Biochemist: The target is a HicB-like antitoxin domain-containing protein from Pseudonocardia dioxanivorans.

Target sequence: MSTPVGTSLAELLAVPYVMDVQAVRRDDGEWVCRVSYDELPGCVAEGRTPYEALTRLERRRVEILTELHRAGAVPSAPRAPLRI

Starting antibody Fv, numbered sequentially along each chain: VH: EVQLQQSGPELVQPGASVKISCKTSGYDLGDYFMHWVKQSHGKSLEWIGGILPAYGIASYKQSFKDKATLTVDKSSSTAYMELNSLTSEDSAVYYCATSFKEYWGQGTLVTVSA VL: DILLTQSPAILSVSPGERVSFSCRASQSVEKNLHWFQQRINGSPRLLIEYVTELQSGIPSRFSGSGSGTDFTLTINSVESEDIADYYCQQGGHSPGTFGSGTKLEIK

Folding the sequences together gives this model.
Amino acid sequence: MSTPVGTSLAELLAVPYVMDVQAVRRDDGEWVCRVSYDELPGCVAEGRTPYEALTRLERRRVEILTELHRAGAVPSAPRAPLRI
Amino acid sequence: EVQLQQSGPELVQPGASVKISCKTSGYDLGDYFMHWVKQSHGKSLEWIGGILPAYGIASYKQSFKDKATLTVDKSSSTAYMELNSLTSEDSAVYYCATSFKEYWGQGTLVTVSA
Amino acid sequence: DILLTQSPAILSVSPGERVSFSCRASQSVEKNLHWFQQRINGSPRLLIEYVTELQSGIPSRFSGSGSGTDFTLTINSVESEDIADYYCQQGGHSPGTFGSGTKLEIK
Repeated sequence: MSTPVGTSLAELLAVPYVMDVQAVRRDDGEWVCRVSYDELPGCVAEGRTPYEALTRLERRRVEILTELHRAGAVPSAPRAPLRI
Repeated sequence: EVQLQQSGPELVQPGASVKISCKTSGYDLGDYFMHWVKQSHGKSLEWIGGILPAYGIASYKQSFKDKATLTVDKSSSTAYMELNSLTSEDSAVYYCATSFKEYWGQGTLVTVSA
Repeated sequence: DILLTQSPAILSVSPGERVSFSCRASQSVEKNLHWFQQRINGSPRLLIEYVTELQSGIPSRFSGSGSGTDFTLTINSVESEDIADYYCQQGGHSPGTFGSGTKLEIK
């Protein structure tokens, strides 16, 4: 289900997407934290710590949603909630 | 490592068009918002616009909306900026830069002859 | 558009001195204020992101402070390699804008 046309930026920024978090070991032996919202293509960040990675991801999310809103484009709807 | 390699300097006549390339390596072009920035001689930096390749969407500063066109070719990992209807006021160095501006191309000098 | 006014236009100091660069915004940009270095014939280089976040590979003699409308970049002990132009940049309001720049000279 896509986000309705004409949604305000504030409403877009409030949409909860599922975050994927991974610890990734590079070929040089360094660990990085990789975070993404797979439901928002291009919304990916890495950091030396989880805090750095999450901070970058949030800035990336805001950047993407702001530009989609400016263009009148509709981002993907979030994944259905997990059911237990 | 991330690298942005821009095309070489251009000497062009007024009224012509120029297309500047920015070839990326060391990252997925679809993971970044690519910015383009103008720097006229002796002046500060001016944002022209940016492109979000994952969505095929470009945004422009109002003053550049009819001047610049931003595109990407994902298969060659290259972003492009085309400047049209060139005048002497378009003579500048033009840069590409990544989303957080932590990586910049080396700059492309455009000189519009009288 | 947000106007970023940098002062002074030129700073001339001796090696080892402490120097501060001022950036004033025409309206609040909160902490969305970044600092760049540009050496002669070079590309801009990001030094500090979000007022205080020193980028990887940037010497610890660089630091930033401020919030809202008044921001400062400081070099604790200036070295000859620091000869450059310095720009502030805001990303809190569209379009992003750059300051007028301050040239650092070493005497």

Structural biologist: Every structure and binding outcome here comes from computation rather than experiment.

Biochemist: Evaluate heavy Y32R, A54T and F100P with light Y50F: better binder, worse, or equivalent?

Structural biologist: Worse, by prediction. Neither this mutant nor the starting antibody docks convincingly, so contacts cannot explain why. The start remains our working design.

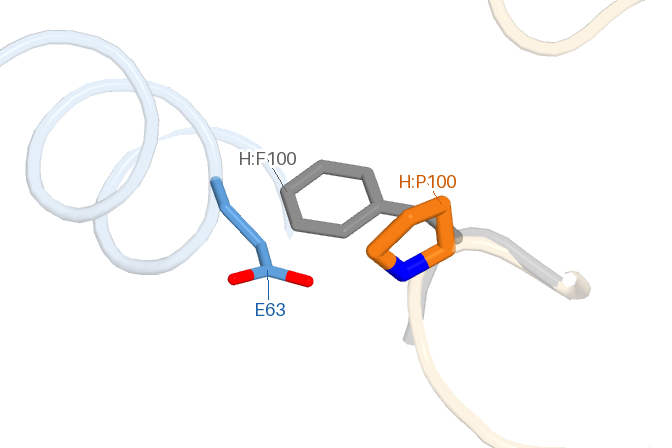
Heavy F100P near target E63, with the old binder laid onto the new pose; old side chains are gray, new ones orange and target residues blue. In every panel, a dashed line is a polar contact in that particular model; the text follows the consensus of the predictions, so the two can differ.

Biochemist: Does the heavy I57L and S59T mutant bind more tightly than the working design?

Structural biologist: No, about as tightly in the model. Both mutations are conservative, and there is still no reliable pose to interpret. Neither is kept.

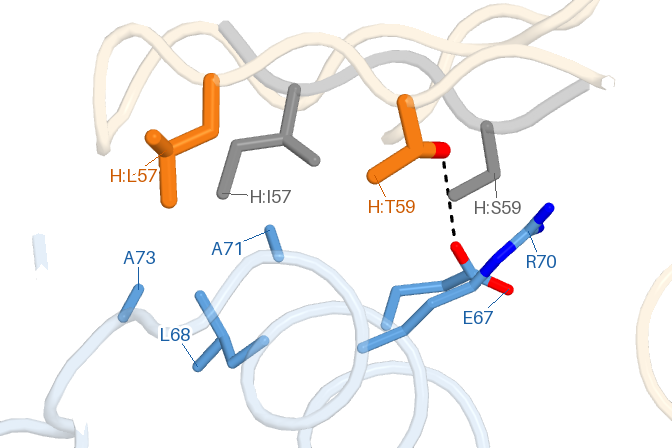
Heavy I57L and S59T with target E67, L68, R70 and A71.

Biochemist: What is the expected affinity change for heavy F33R?

Structural biologist: A predicted increase. The antibody now takes a definite pose, with this CDR-H1 arginine packing against E63 and E67 on a target helix and forming salt bridges to both. Phenylalanine cannot pair with those acids, and that gain probably outweighs having the target's positive R70 nearby. F33R joins the working design.

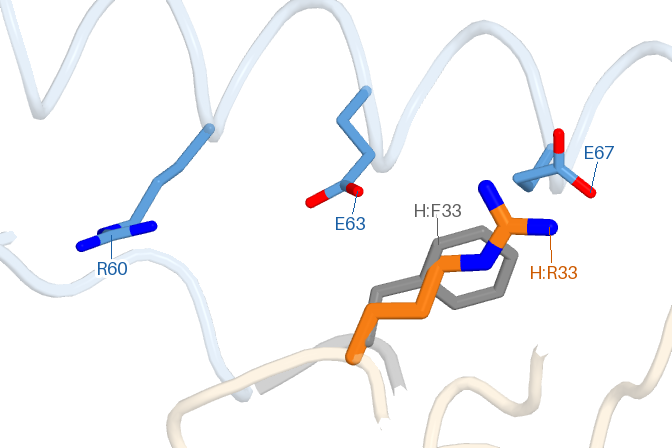
Heavy F33R with target R60, E63 and E67.

Biochemist: Is heavy Y32H with G56N better, worse, or equivalent?

Structural biologist: Equivalent, as computed. Histidine gives up the tyrosine's packing against target R60, apparently at little net cost, while heavy position 56 in CDR-H2 makes no lasting contact either way. The working design stands.

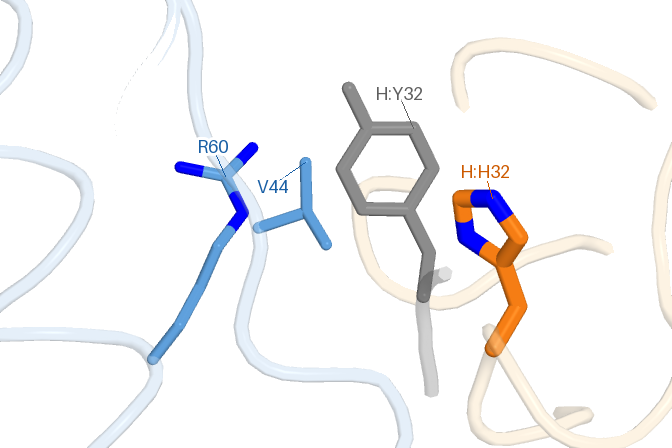
Heavy Y32H with target V44 and R60.

Biochemist: Do heavy G30T and Y55H with light Y50F tighten binding?

Structural biologist: No, predicted binding is far weaker, and the pose becomes uncertain. Beforehand, heavy Y55 in CDR-H2 hydrogen-bonds to the backbone of target P41 and nestles against P41, I64 and L68. Light Y50 rests on target R59, and heavy G30 grazes target G42. The smaller, more polar histidine may cover that hydrophobic patch poorly, but the three effects cannot be separated. All are dropped.

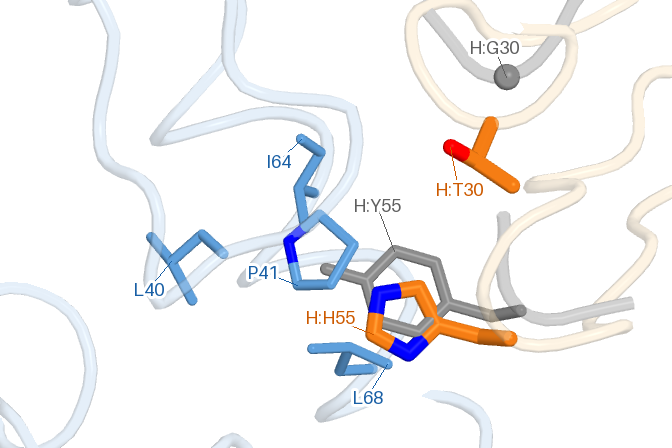
Heavy Y55H and G30T with target L40, P41, I64 and L68.

Biochemist: What affinity change is expected from heavy L29I, G30D and Y32H with light G91T?

Structural biologist: A computed increase, so all four carry forward. Heavy D30 still grazes target G42 and now brushes R60, whose charge may suit it, while heavy H32 touches that arginine less than tyrosine does. Heavy 29 and light 91 have no stable contacts before or after. Elsewhere, heavy D31 gains a backbone hydrogen bond to target R60, and heavy L52 gains packing against target I64. The loops may simply seat better, though no single mutation can take the credit.

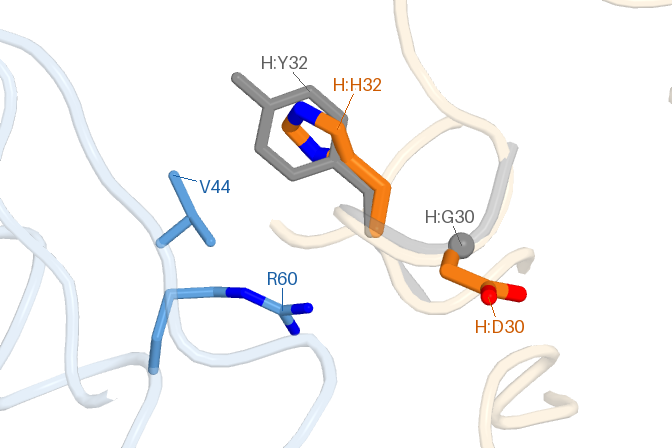
Heavy Y32H and G30D with target V44 and R60.

Biochemist: How does heavy Y55F with F100Y rate: better, worse, or equivalent?

Structural biologist: Worse in the prediction, so neither stays. Heavy F55 keeps target P41 and L68 but loses the hydrogen bond and the I64 contact. In CDR-H3, heavy F100 lies against target R59 and R60, whereas tyrosine only skims R60. Heavy D31 also lets go of target V44.

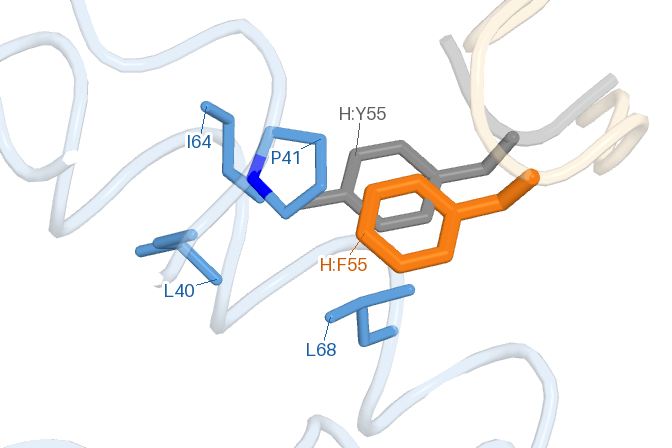
Heavy Y55F with target L40, P41, I64 and L68.

Biochemist: Does heavy Y55F alone bind more tightly than the working design?

Structural biologist: No, less tightly as modelled. The ring still meets target P41, I64 and L68, but without a hydroxyl it cannot bond to the P41 backbone. Heavy L52 also loses target I64. This isolated change suggests that the hydroxyl matters beyond the ring's packing, so tyrosine stays.

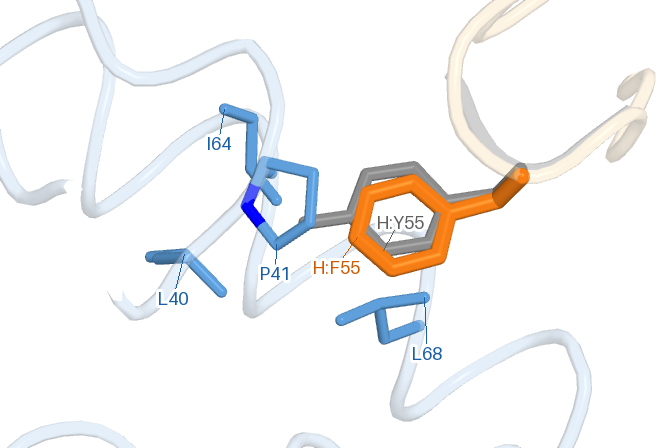
Heavy Y55F beside target P41, I64 and L68.

Biochemist: What should happen to affinity with heavy H32Y and R33Q plus light H93E?

Structural biologist: A decrease is predicted, and the mutant is set aside. Heavy Y32 trades a faint touch on target R60 for packing against V44, and light 93 has no steady partner in either form. Heavy Q33 only just reaches target E67, losing arginine's salt bridge there and its packing against E63 and E67. That retreat from the acids is a plausible cause.

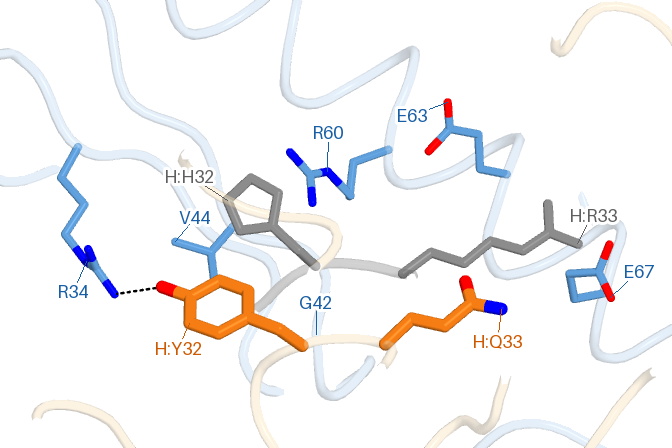
Heavy R33Q and H32Y with target V44, R60, E63 and E67.

Biochemist: Evaluate heavy R33N: better, worse, or equivalent?

Structural biologist: Equivalent, by prediction. The salt bridge to target E67 goes, as does heavy L52's packing there. However, asparagine stays against target E63 and hydrogen-bonds to it and R60, while heavy D30 gains a backbone hydrogen bond to target R60. These bonds seem to compensate for the lost charge pair. The working design keeps arginine.

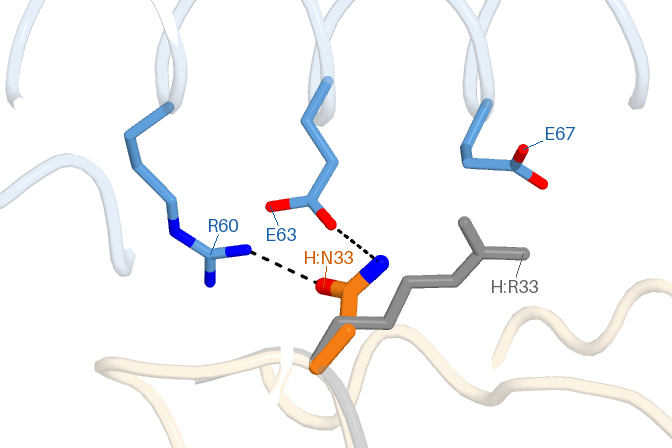
Heavy R33N with target R60, E63 and E67.

Biochemist: Does the heavy G56N and F100V mutant bind more tightly?

Structural biologist: Yes, more tightly in the model, and both are adopted. The contacts do not explain it: heavy 56 still has no steady partner, and valine gives up phenylalanine's packing against target R59 and R60.

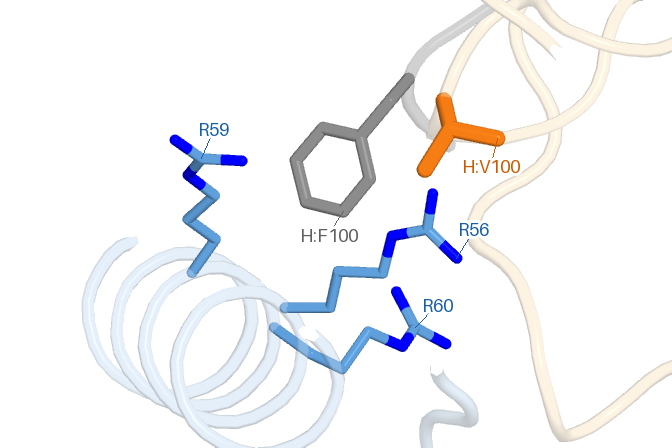
Heavy F100V with target R56, R59 and R60.

Biochemist: What is the expected affinity change for heavy I57V and E102G with light G96Y?

Structural biologist: A predicted increase, making this the working design. In CDR-H2, heavy I57 presses on target A71, whereas valine lightly touches E67, L68 and A71. Neither heavy 102 nor light 96 holds a target contact before or after, so the source of the gain is unclear.

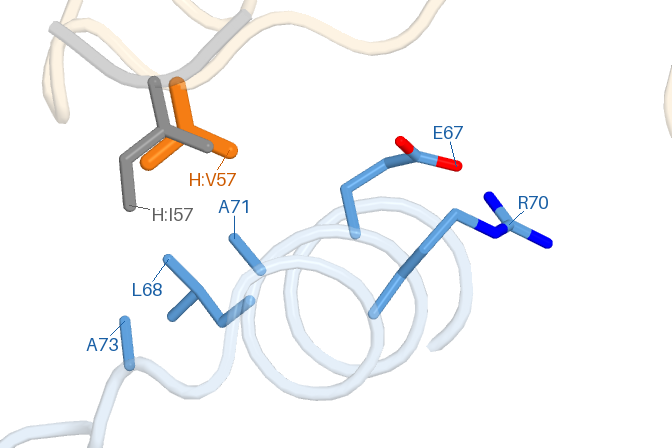
Heavy I57V with target E67, L68, R70 and A71.

Biochemist: Take heavy D31G and Y55W with light Y50I and E53K: better, worse, or equivalent?

Structural biologist: Far worse as computed, with no dependable pose, so none is kept. All four original residues make contacts: heavy D31 with target V44 and R60, heavy Y55 with the target's P41 patch, and both CDR-L2 residues with target R59. Light E53K replaces a salt-bridge partner with a like charge, and tryptophan may be too bulky for the patch, but any of the four could contribute.

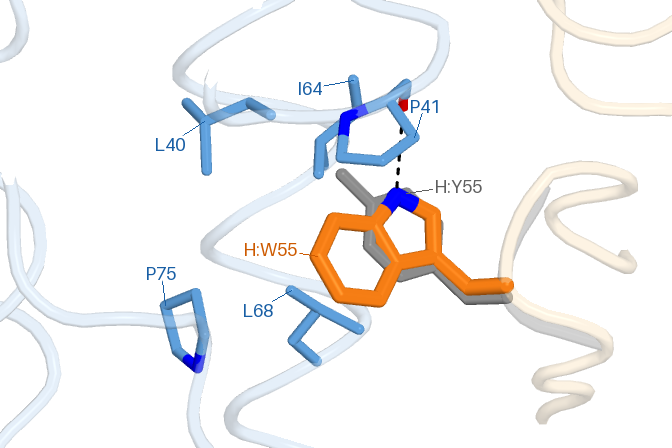
Heavy Y55W with target L40, P41, I64 and L68.

Biochemist: Do heavy V57I, S59G and S99N with light E53D give tighter binding?

Structural biologist: No, much weaker binding is predicted. Heavy I57 regains packing against target A71, and heavy N99 turns a slight touch on target E63 into a hydrogen bond. But heavy G59 loses serine's hydrogen bond to target E67, and the shorter light D53 loses the salt bridge to target R59. The losses presumably dominate, and the working design stands.

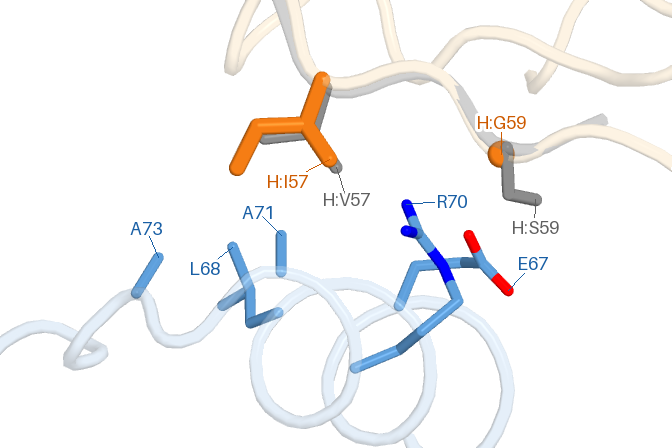
Heavy V57I and S59G with target E67, L68, R70 and A71.

Biochemist: What affinity change is expected for heavy S59K?

Structural biologist: A large computed decrease, so serine stays. Lysine might seem a natural partner for target E67, yet it merely lies against it, without serine's hydrogen bond. The pose shifts: heavy A58, light N32 and light Y50 gain contacts with target R70, R59 and R56, respectively. Meanwhile, heavy D30 and D31 lose their backbone hydrogen bonds to target R60, and heavy D31 leaves target V44. The long side chain probably cannot fit the original arrangement.

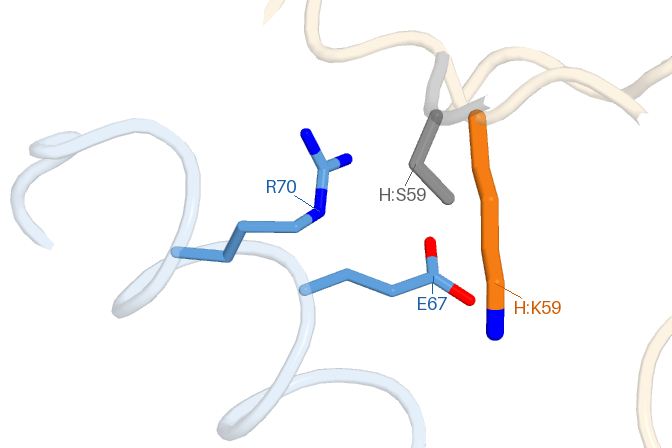
Heavy S59K with target E67 and R70.

Biochemist: Is heavy V57N a better binder, worse, or equivalent?

Structural biologist: Far worse, by prediction, so valine stays. Asparagine settles against target L68 in place of valine's light touches on E67, L68 and A71. Putting a polar amide against leucine may cost hydration without earning a hydrogen bond in return.

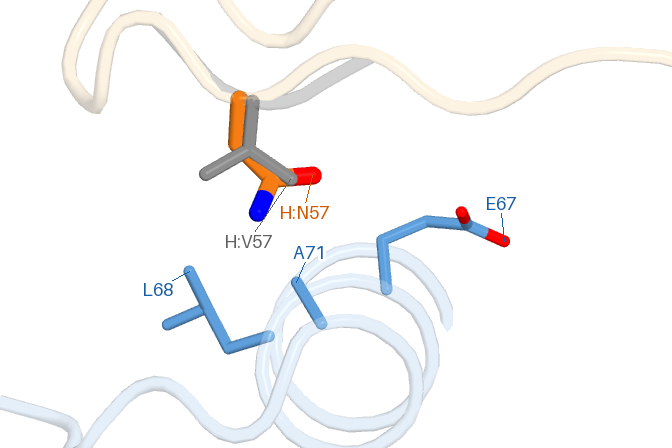
Heavy V57N with target E67, L68 and A71.

Biochemist: Which design is best overall?

Structural biologist: The working design, predicted to bind far better than the start. It carries heavy L29I, G30D, Y32H, F33R, G56N, I57V, F100V and E102G, with light G91T and G96Y.

Its sequence: VH: EVQLQQSGPELVQPGASVKISCKTSGYDIDDHRMHWVKQSHGKSLEWIGGILPAYNVASYKQSFKDKATLTVDKSSSTAYMELNSLTSEDSAVYYCATSVKGYWGQGTLVTVSA VL: DILLTQSPAILSVSPGERVSFSCRASQSVEKNLHWFQQRINGSPRLLIEYVTELQSGIPSRFSGSGSGTDFTLTINSVESEDIADYYCQQTGHSPYTFGSGTKLEIK

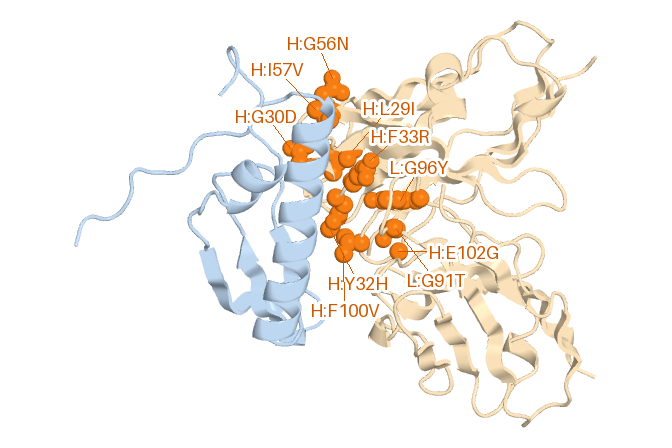
The final complex, with the target pale blue, the binder pale orange and side chains that differ from the start as orange spheres.

Biochemist: What does this target want from a binder?

Structural biologist: The predictions favor polar partners for its charged helix and cover for the adjoining hydrophobic patch. Heavy 33 suits arginine against target E63 and E67, though a hydrogen-bonding asparagine does about as well. Heavy 55 suits tyrosine, with its ring against target P41, I64 and L68 and its hydroxyl bonded to the P41 backbone. Heavy L52 and A54 add packing alongside. Heavy 59 favors a small hydrogen-bond donor for target E67, and heavy 57 an aliphatic side chain.

Target R60 takes backbone hydrogen bonds with heavy D30 and D31, while target R59 takes light Y50's ring and light E53's charge. The predictions argue against removing the hydroxyl at heavy 55, or placing lysine at heavy 59 or asparagine at heavy 57. Shortening light E53 or reversing its charge also looks unfavorable, although that evidence comes only from combined mutations.